Student: The target is a DNA starvation/stationary phase protection protein from the Terrabacteria group, with this sequence: MKQTELMNKYVADLAVLNVKFHNLHWNVVGENFETVHVYIEKLYDDLFLKFDEVAERIKMLGEFPKASLASYLELTTIEELDNKDYAIEETFKILQVELKTLKQMAHDIRLLADDNDDFVTVALMEDHIGAYDKEIWFIKQTLK

The starting design, a 69-residue minibinder, is: MSAEELSRLRKKVAALAEFAILQLPYPEDKAEARRVAERLVATVRDFPSGKAALTELDRHVEEIYRRRQ

Predicted complex (target, then binder):
Amino acid sequence: MKQTELMNKYVADLAVLNVKFHNLHWNVVGENFETVHVYIEKLYDDLFLKFDEVAERIKMLGEFPKASLASYLELTTIEELDNKDYAIEETFKILQVELKTLKQMAHDIRLLADDNDDFVTVALMEDHIGAYDKEIWFIKQTLK
Amino acid sequence: MSAEELSRLRKKVAALAEFAILQLPYPEDKAEARRVAERLVATVRDFPSGKAALTELDRHVEEIYRRRQ
Repeated sequence: MKQTELMNKYVADLAVLNVKFHNLHWNVVGENFETVHVYIEKLYDDLFLKFDEVAERIKMLGEFPKASLASYLELTTIEELDNKDYAIEETFKILQVELKTLKQMAHDIRLLADDNDDFVTVALMEDHIGAYDKEIWFIKQTLK
Repeated sequence: MSAEELSRLRKKVAALAEFAILQLPYPEDKAEARRVAERLVATVRDFPSGKAALTELDRHVEEIYRRRQ
């Protein structure tokens, strides 16, 4: 797969995950609701920043990033959540799975960028990987 | 298409519509876009594809931005 094709898929996945995390932000129920509610907000705000960073990087590479809902529908493999209440533990498990998915995506892009001597994209993806690792660790400690 | 396939399509179309709505700057723009999105999701079966339904929403959102300039 071409590097920018995978980067565009990452853009699409980030768009859908923004909404998925909003769903959890709105629908989480249980003890410590307010703390988890605020934490998830931080997560989807970070996802939006990353969405913008990746799209801009595609542009810097001399290509047009996918910039329409129709194109994101074609690219994304992220499964949406049902519109229902989610318990605290269930919410964290879902968040952890998706953060691991995002980490793997950033890792795969990093490998292609390295093969292409695109070291700026490598550095960007390493920053994303580090951010996802931190949150995965945070959730792991919470679920113990 | 099956009921499960239609359900998954509606969810994905709704999720992407919500992504666009969340980006809009003003509550009245969000409300307008949400009304359009709800109609498109409800009638998604009548479009040739989910892509076609979302293309219609993309066009509407673009029009909202154009009005603000």

Where do they meet?

Tutor: The binder's first and third helices lie against a largely helical site. It includes the target's Val16, Val19, His22, Trp26, Phe48 and Phe51, a stretch containing Leu69, Ala70, Leu73 and Glu74, and a loop bearing acidic Glu80 and Asp82. All structures and binding effects here are computed, with no experimental measurement behind them.

Student: Each round is compared with the parent sequence, the best design so far. What does D58E, in the binder's third helix, do?

Tutor: It is predicted to diminish binding sharply. Asp58 touches the target's Ser68 and Leu69 and hydrogen-bonds to the backbone of Leu69 and Ala70. Glutamate keeps the charge but is one carbon longer, and the variant has no reliable placement. The extra reach may be awkward in this particular arrangement.

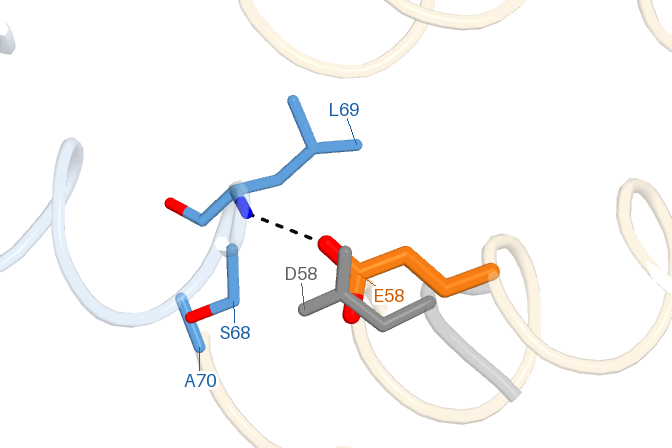
D58E beside target Ser68, Leu69 and Ala70, with the old side chain gray, the new one orange and target residues blue. Only one of the repeated predictions is pictured each time, with dashes for its possible hydrogen bonds; the discussion ignores those that don't recur across predictions.

Student: What about F19D, in the first helix?

Tutor: That scores far below the parent sequence. The binder's Phe19 nestles among target Ala15, Asn18, Val19, Phe48 and Phe51. With aspartate, the prediction cannot settle on a complex, plausibly because a small charged group replaces a large ring in mostly nonpolar surroundings.

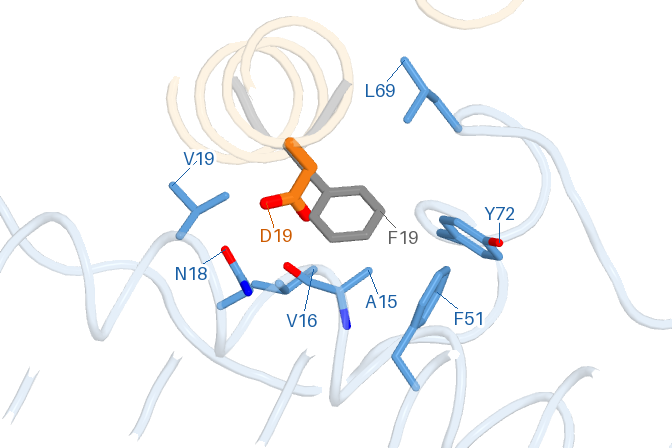
F19D, laid onto the earlier design's pose, near target Ala15, Asn18, Val19 and Phe51.

Student: And its neighbor, with E18D?

Tutor: This change is predicted to diminish binding. The binder's Glu18 lies against target Val19 and Trp26, whereas the shorter aspartate reaches only Val19. Since the charge is unchanged, length seems to be what counts.

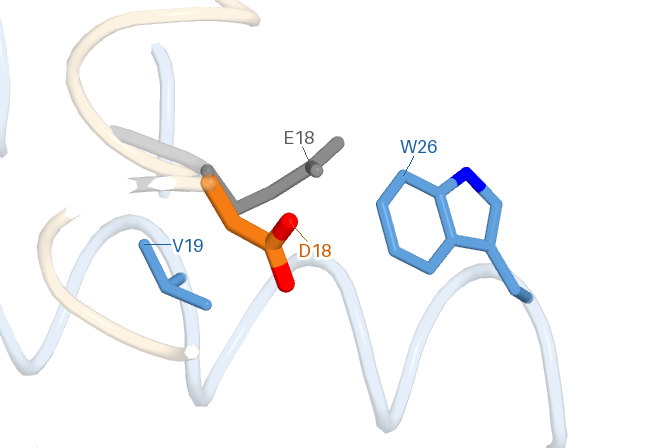
E18D with target Val19 and Trp26.

Student: How does G50N fare, in the third helix?

Tutor: It scores well below the parent sequence, a large drop. The binder's Gly50 only grazes target Leu73, and with asparagine the binding arrangement becomes uncertain. Glycine has no side chain, so there may be little room for a polar amide beside that leucine.

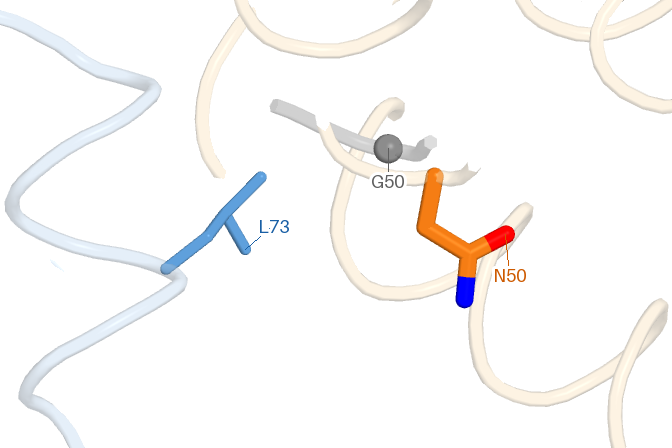
G50N next to target Leu73.

Student: Next is L22R, in the first helix.

Tutor: A steep fall in binding is predicted. The binder's Leu22 rests against the target's His22, and the arginine version finds no dependable fit. A compact hydrocarbon may suit that ring better than a long, charged side chain that prefers water.

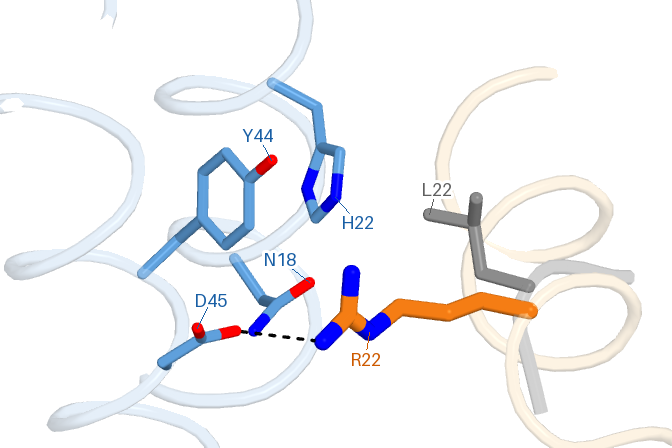
L22R near target Asn18, His22, Tyr44 and Asp45.

Student: What happens one position along, with Q23M?

Tutor: It scores below the parent sequence. The binder's Gln23 touches target Phe48, and so does methionine. A nonpolar side chain might seem a natural partner for that ring, but the contacts do not explain the loss.

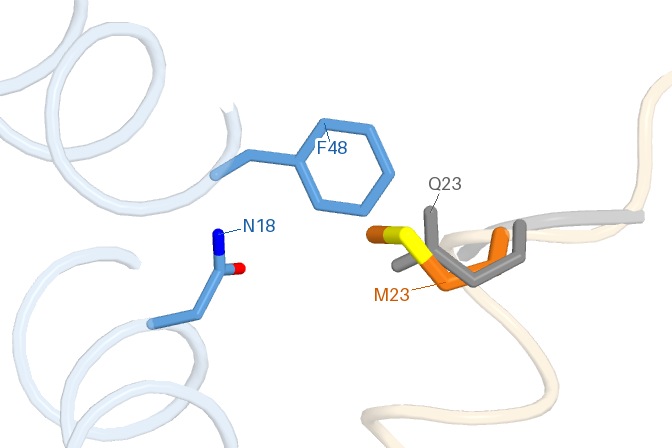
Q23M with target Asn18 and Phe48.

Student: What if the binder takes F19L?

Tutor: That is predicted to diminish binding greatly. Leucine is hydrophobic, yet the model cannot place this variant with confidence. It is smaller than phenylalanine and lacks the flat ring, so it probably cannot span the pocket from target Ala15 and Val19 to Phe48 and Phe51.

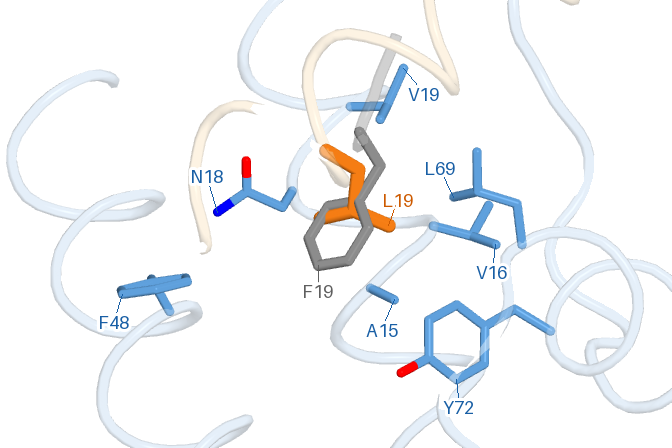
F19L among target Ala15, Asn18, Val19 and Phe48.

Student: How about L57F, in the third helix?

Tutor: It is predicted to boost binding, and it joins the parent sequence. Both Leu57 and Phe57 contact target Leu69, though the broader ring may cover it better. Meanwhile, the binder's Asp58 loses its contact with target Ser68 and its hydrogen bond to the Ala70 backbone, so the gain comes despite a local cost.

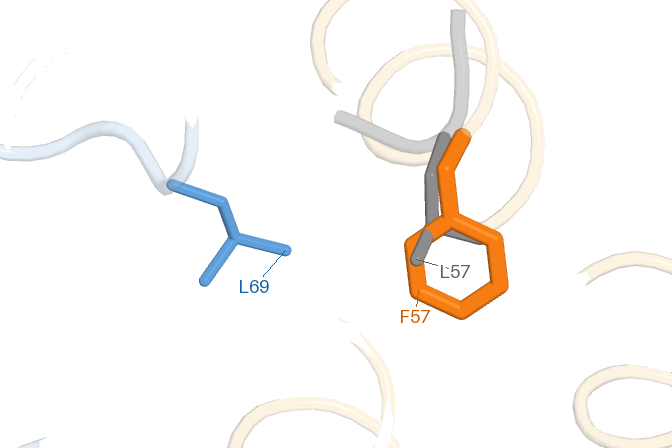
L57F against target Leu69.

Student: With Phe57 in place, what does F19L do?

Tutor: Again it scores far below the parent sequence. Phe19 still occupies the same target pocket, and leucine again leaves the complex unresolved. With aspartate and leucine both falling short, I infer that this spot needs aromatic size or shape as well as hydrophobicity.

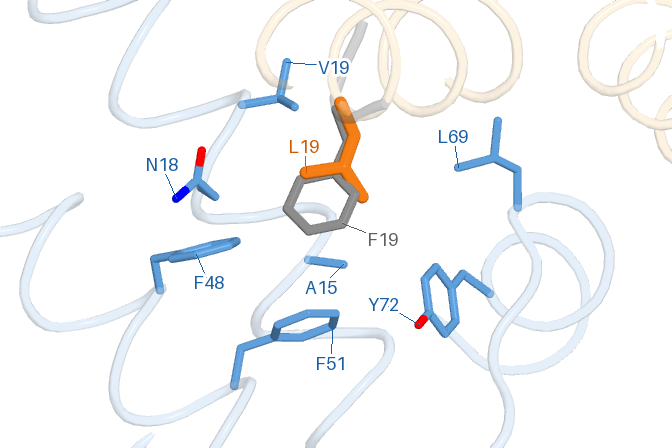
F19L near target Ala15, Asn18, Val19, Phe48 and Phe51.

Student: And A15W, in the first helix?

Tutor: Predicted binding is severely diminished. The binder's Ala15 only brushes target Val19 and Glu80, and tryptophan yields no trustworthy arrangement. Light contact need not mean spare room: the bulky double ring probably crowds the target and holds the helix away.

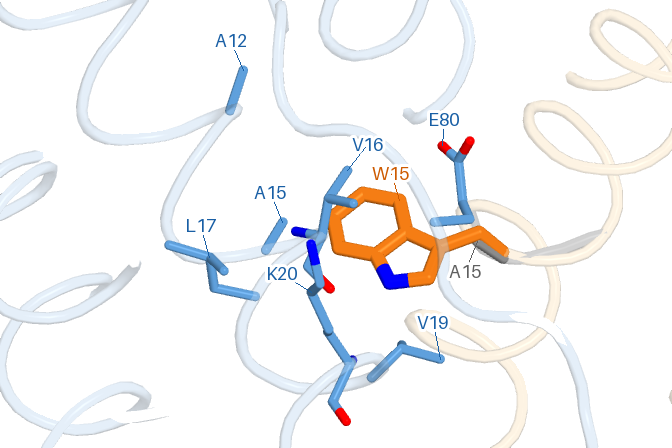
A15W, laid onto the earlier design's pose, near target Ala15, Val16, Val19 and Glu80.

Student: What comes of K12G, in the same helix?

Tutor: It scores far below the parent sequence. The binder's Lys12 lies along target Leu73 and Glu80, forms a salt bridge with Glu80 and hydrogen-bonds to the Ile78 backbone. Glycine retains only a faint touch on Leu73, and its flexibility may also loosen the helix.

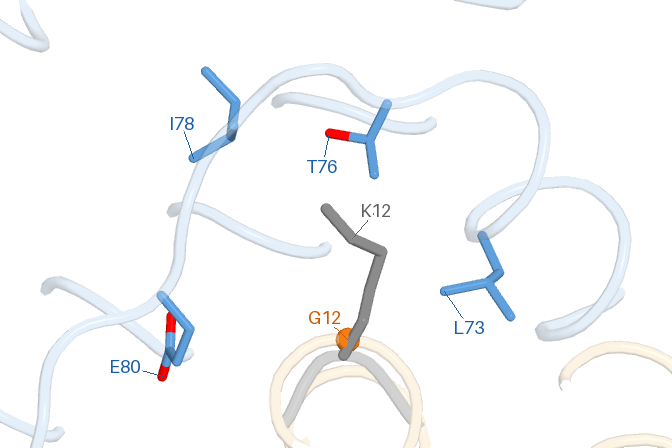
K12G with target Leu73, Thr76, Ile78 and Glu80.

Student: What does D58E do in the current parent sequence?

Tutor: This time it is predicted to boost binding, and it is carried forward. With Phe57 present, Asp58 meets only target Leu69, touching it and hydrogen-bonding to its backbone. Glu58 keeps both interactions and recovers the contact with target Ser68. The two D58E rounds differ only at binder position 57, so the ring may shift the local geometry to suit a longer side chain.

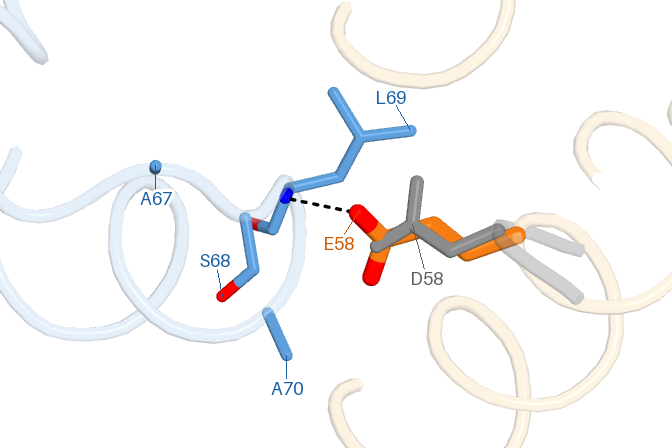
D58E beside target Ala67, Ser68, Leu69 and Ala70.

Student: Next comes L22E, in the first helix.

Tutor: That scores far below the parent sequence. The binder's Leu22 now touches both His22 and Trp26 of the target, while the glutamate variant has no convincing placement. Arginine also scores poorly here, which suggests these rings favor a nonpolar partner over either charge.

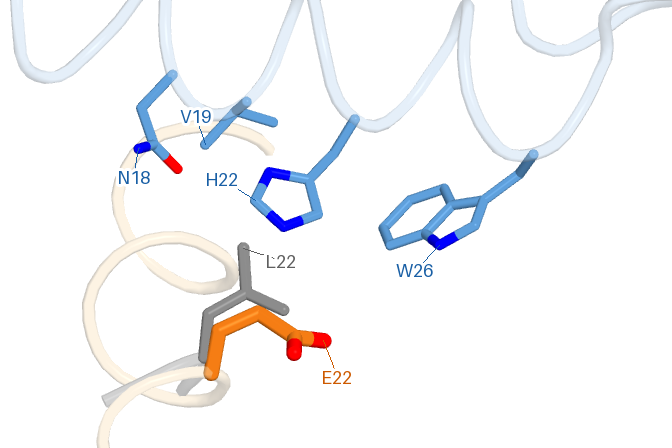
L22E near target Asn18, Val19, His22 and Trp26.

Student: And K12N?

Tutor: It is predicted to diminish binding heavily. Lys12 here stretches across target Leu73, Thr76 and Glu80, keeping its salt bridge and its hydrogen bond to Ile78. With asparagine, the docking is uncertain. Like glycine, asparagine lacks lysine's reach and charge and is less suited to a helix, and any of these could matter.

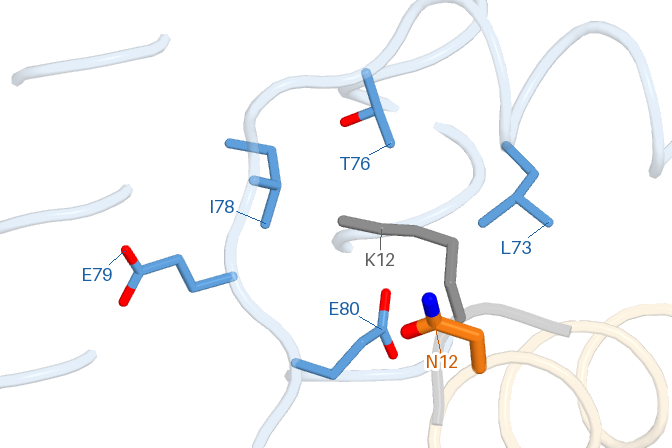
K12N with target Leu73, Thr76, Ile78 and Glu80.

Student: What about K51L, in the third helix?

Tutor: It scores far above the parent sequence and is kept. The binder's Lys51 touches target Ala70 and forms a salt bridge with Glu74. Leucine gives up that charge pair but lies against Ala70, Leu73 and Glu74. The binder's Leu9, Val13 and Phe47 also come into contact with Leu73, and enclosing this exposed hydrophobic residue probably explains the gain.

Elsewhere, binder Ala20 loses contact with target Leu69, and Lys12 loses its salt bridge to Glu80 and its hydrogen bond to Ile78. Those polar links appear dispensable here, so lysine's value at position 12 may lie more in its long hydrocarbon stem.

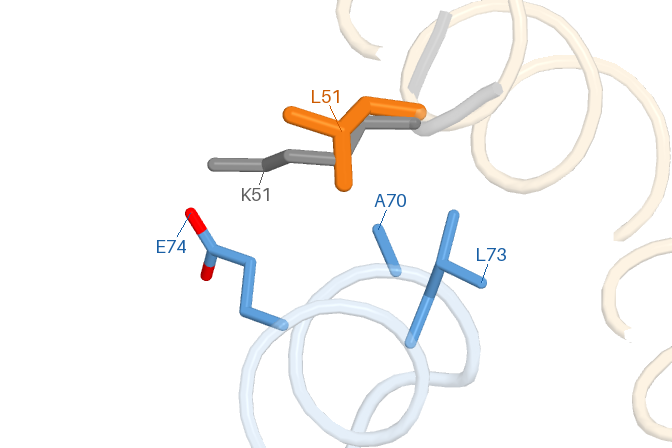
K51L against target Ala70, Leu73 and Glu74.

Student: How does E58I fare in that helix?

Tutor: A large loss of binding is predicted. The binder's Glu58 touches target Ser68 and Leu69 and hydrogen-bonds to the Leu69 backbone. Isoleucine keeps only the contact with Leu69. Its side chain cannot accept a hydrogen bond, which likely leaves that backbone without a partner.

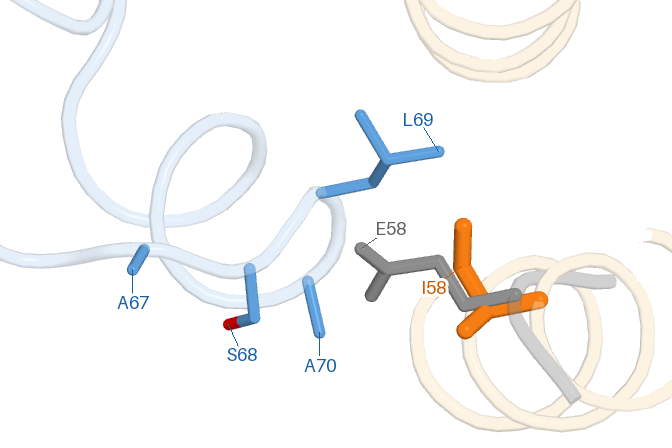
E58I beside target Ala67, Ser68, Leu69 and Ala70.

Student: Which design comes out best overall?

Tutor: The one carrying L57F, D58E and K51L. It scores far above the starting design, and its interface is predicted with confidence. Its sequence is: MSAEELSRLRKKVAALAEFAILQLPYPEDKAEARRVAERLVATVRDFPSGLAALTEFERHVEEIYRRRQ

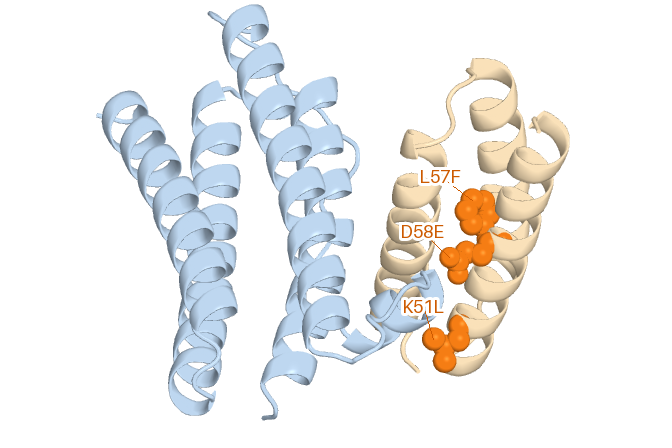
The whole final complex, with the target pale blue, the binder pale orange and the side chains changed by K51L, L57F and D58E as orange spheres.

Student: So what does this target want from a binder?

Tutor: The predictions favor nonpolar cover for target Leu69 and Leu73. The binder's Leu16 and Leu54 touch both, Phe57 meets Leu69, and Leu51 joins Leu9, Val13 and Phe47 around Leu73. They also favor aromatic Phe19 in the pocket by target Phe48 and Phe51, and nonpolar Leu22 against target His22 and Trp26.

Among the binder's polar positions, they favor long side chains in Lys12 and Glu18, glutamine over methionine at 23, and a hydrogen-bond acceptor at 58 for the target's Leu69 backbone. Glutamate is preferred there once Phe57 is present.

The predictions argue against adding bulk at binder Ala15 or Gly50, shrinking Phe19, Lys12 or Glu18, putting charge at 22, or making 58 nonpolar. Around target Leu73, they favor close hydrophobic contact even at the price of a salt bridge.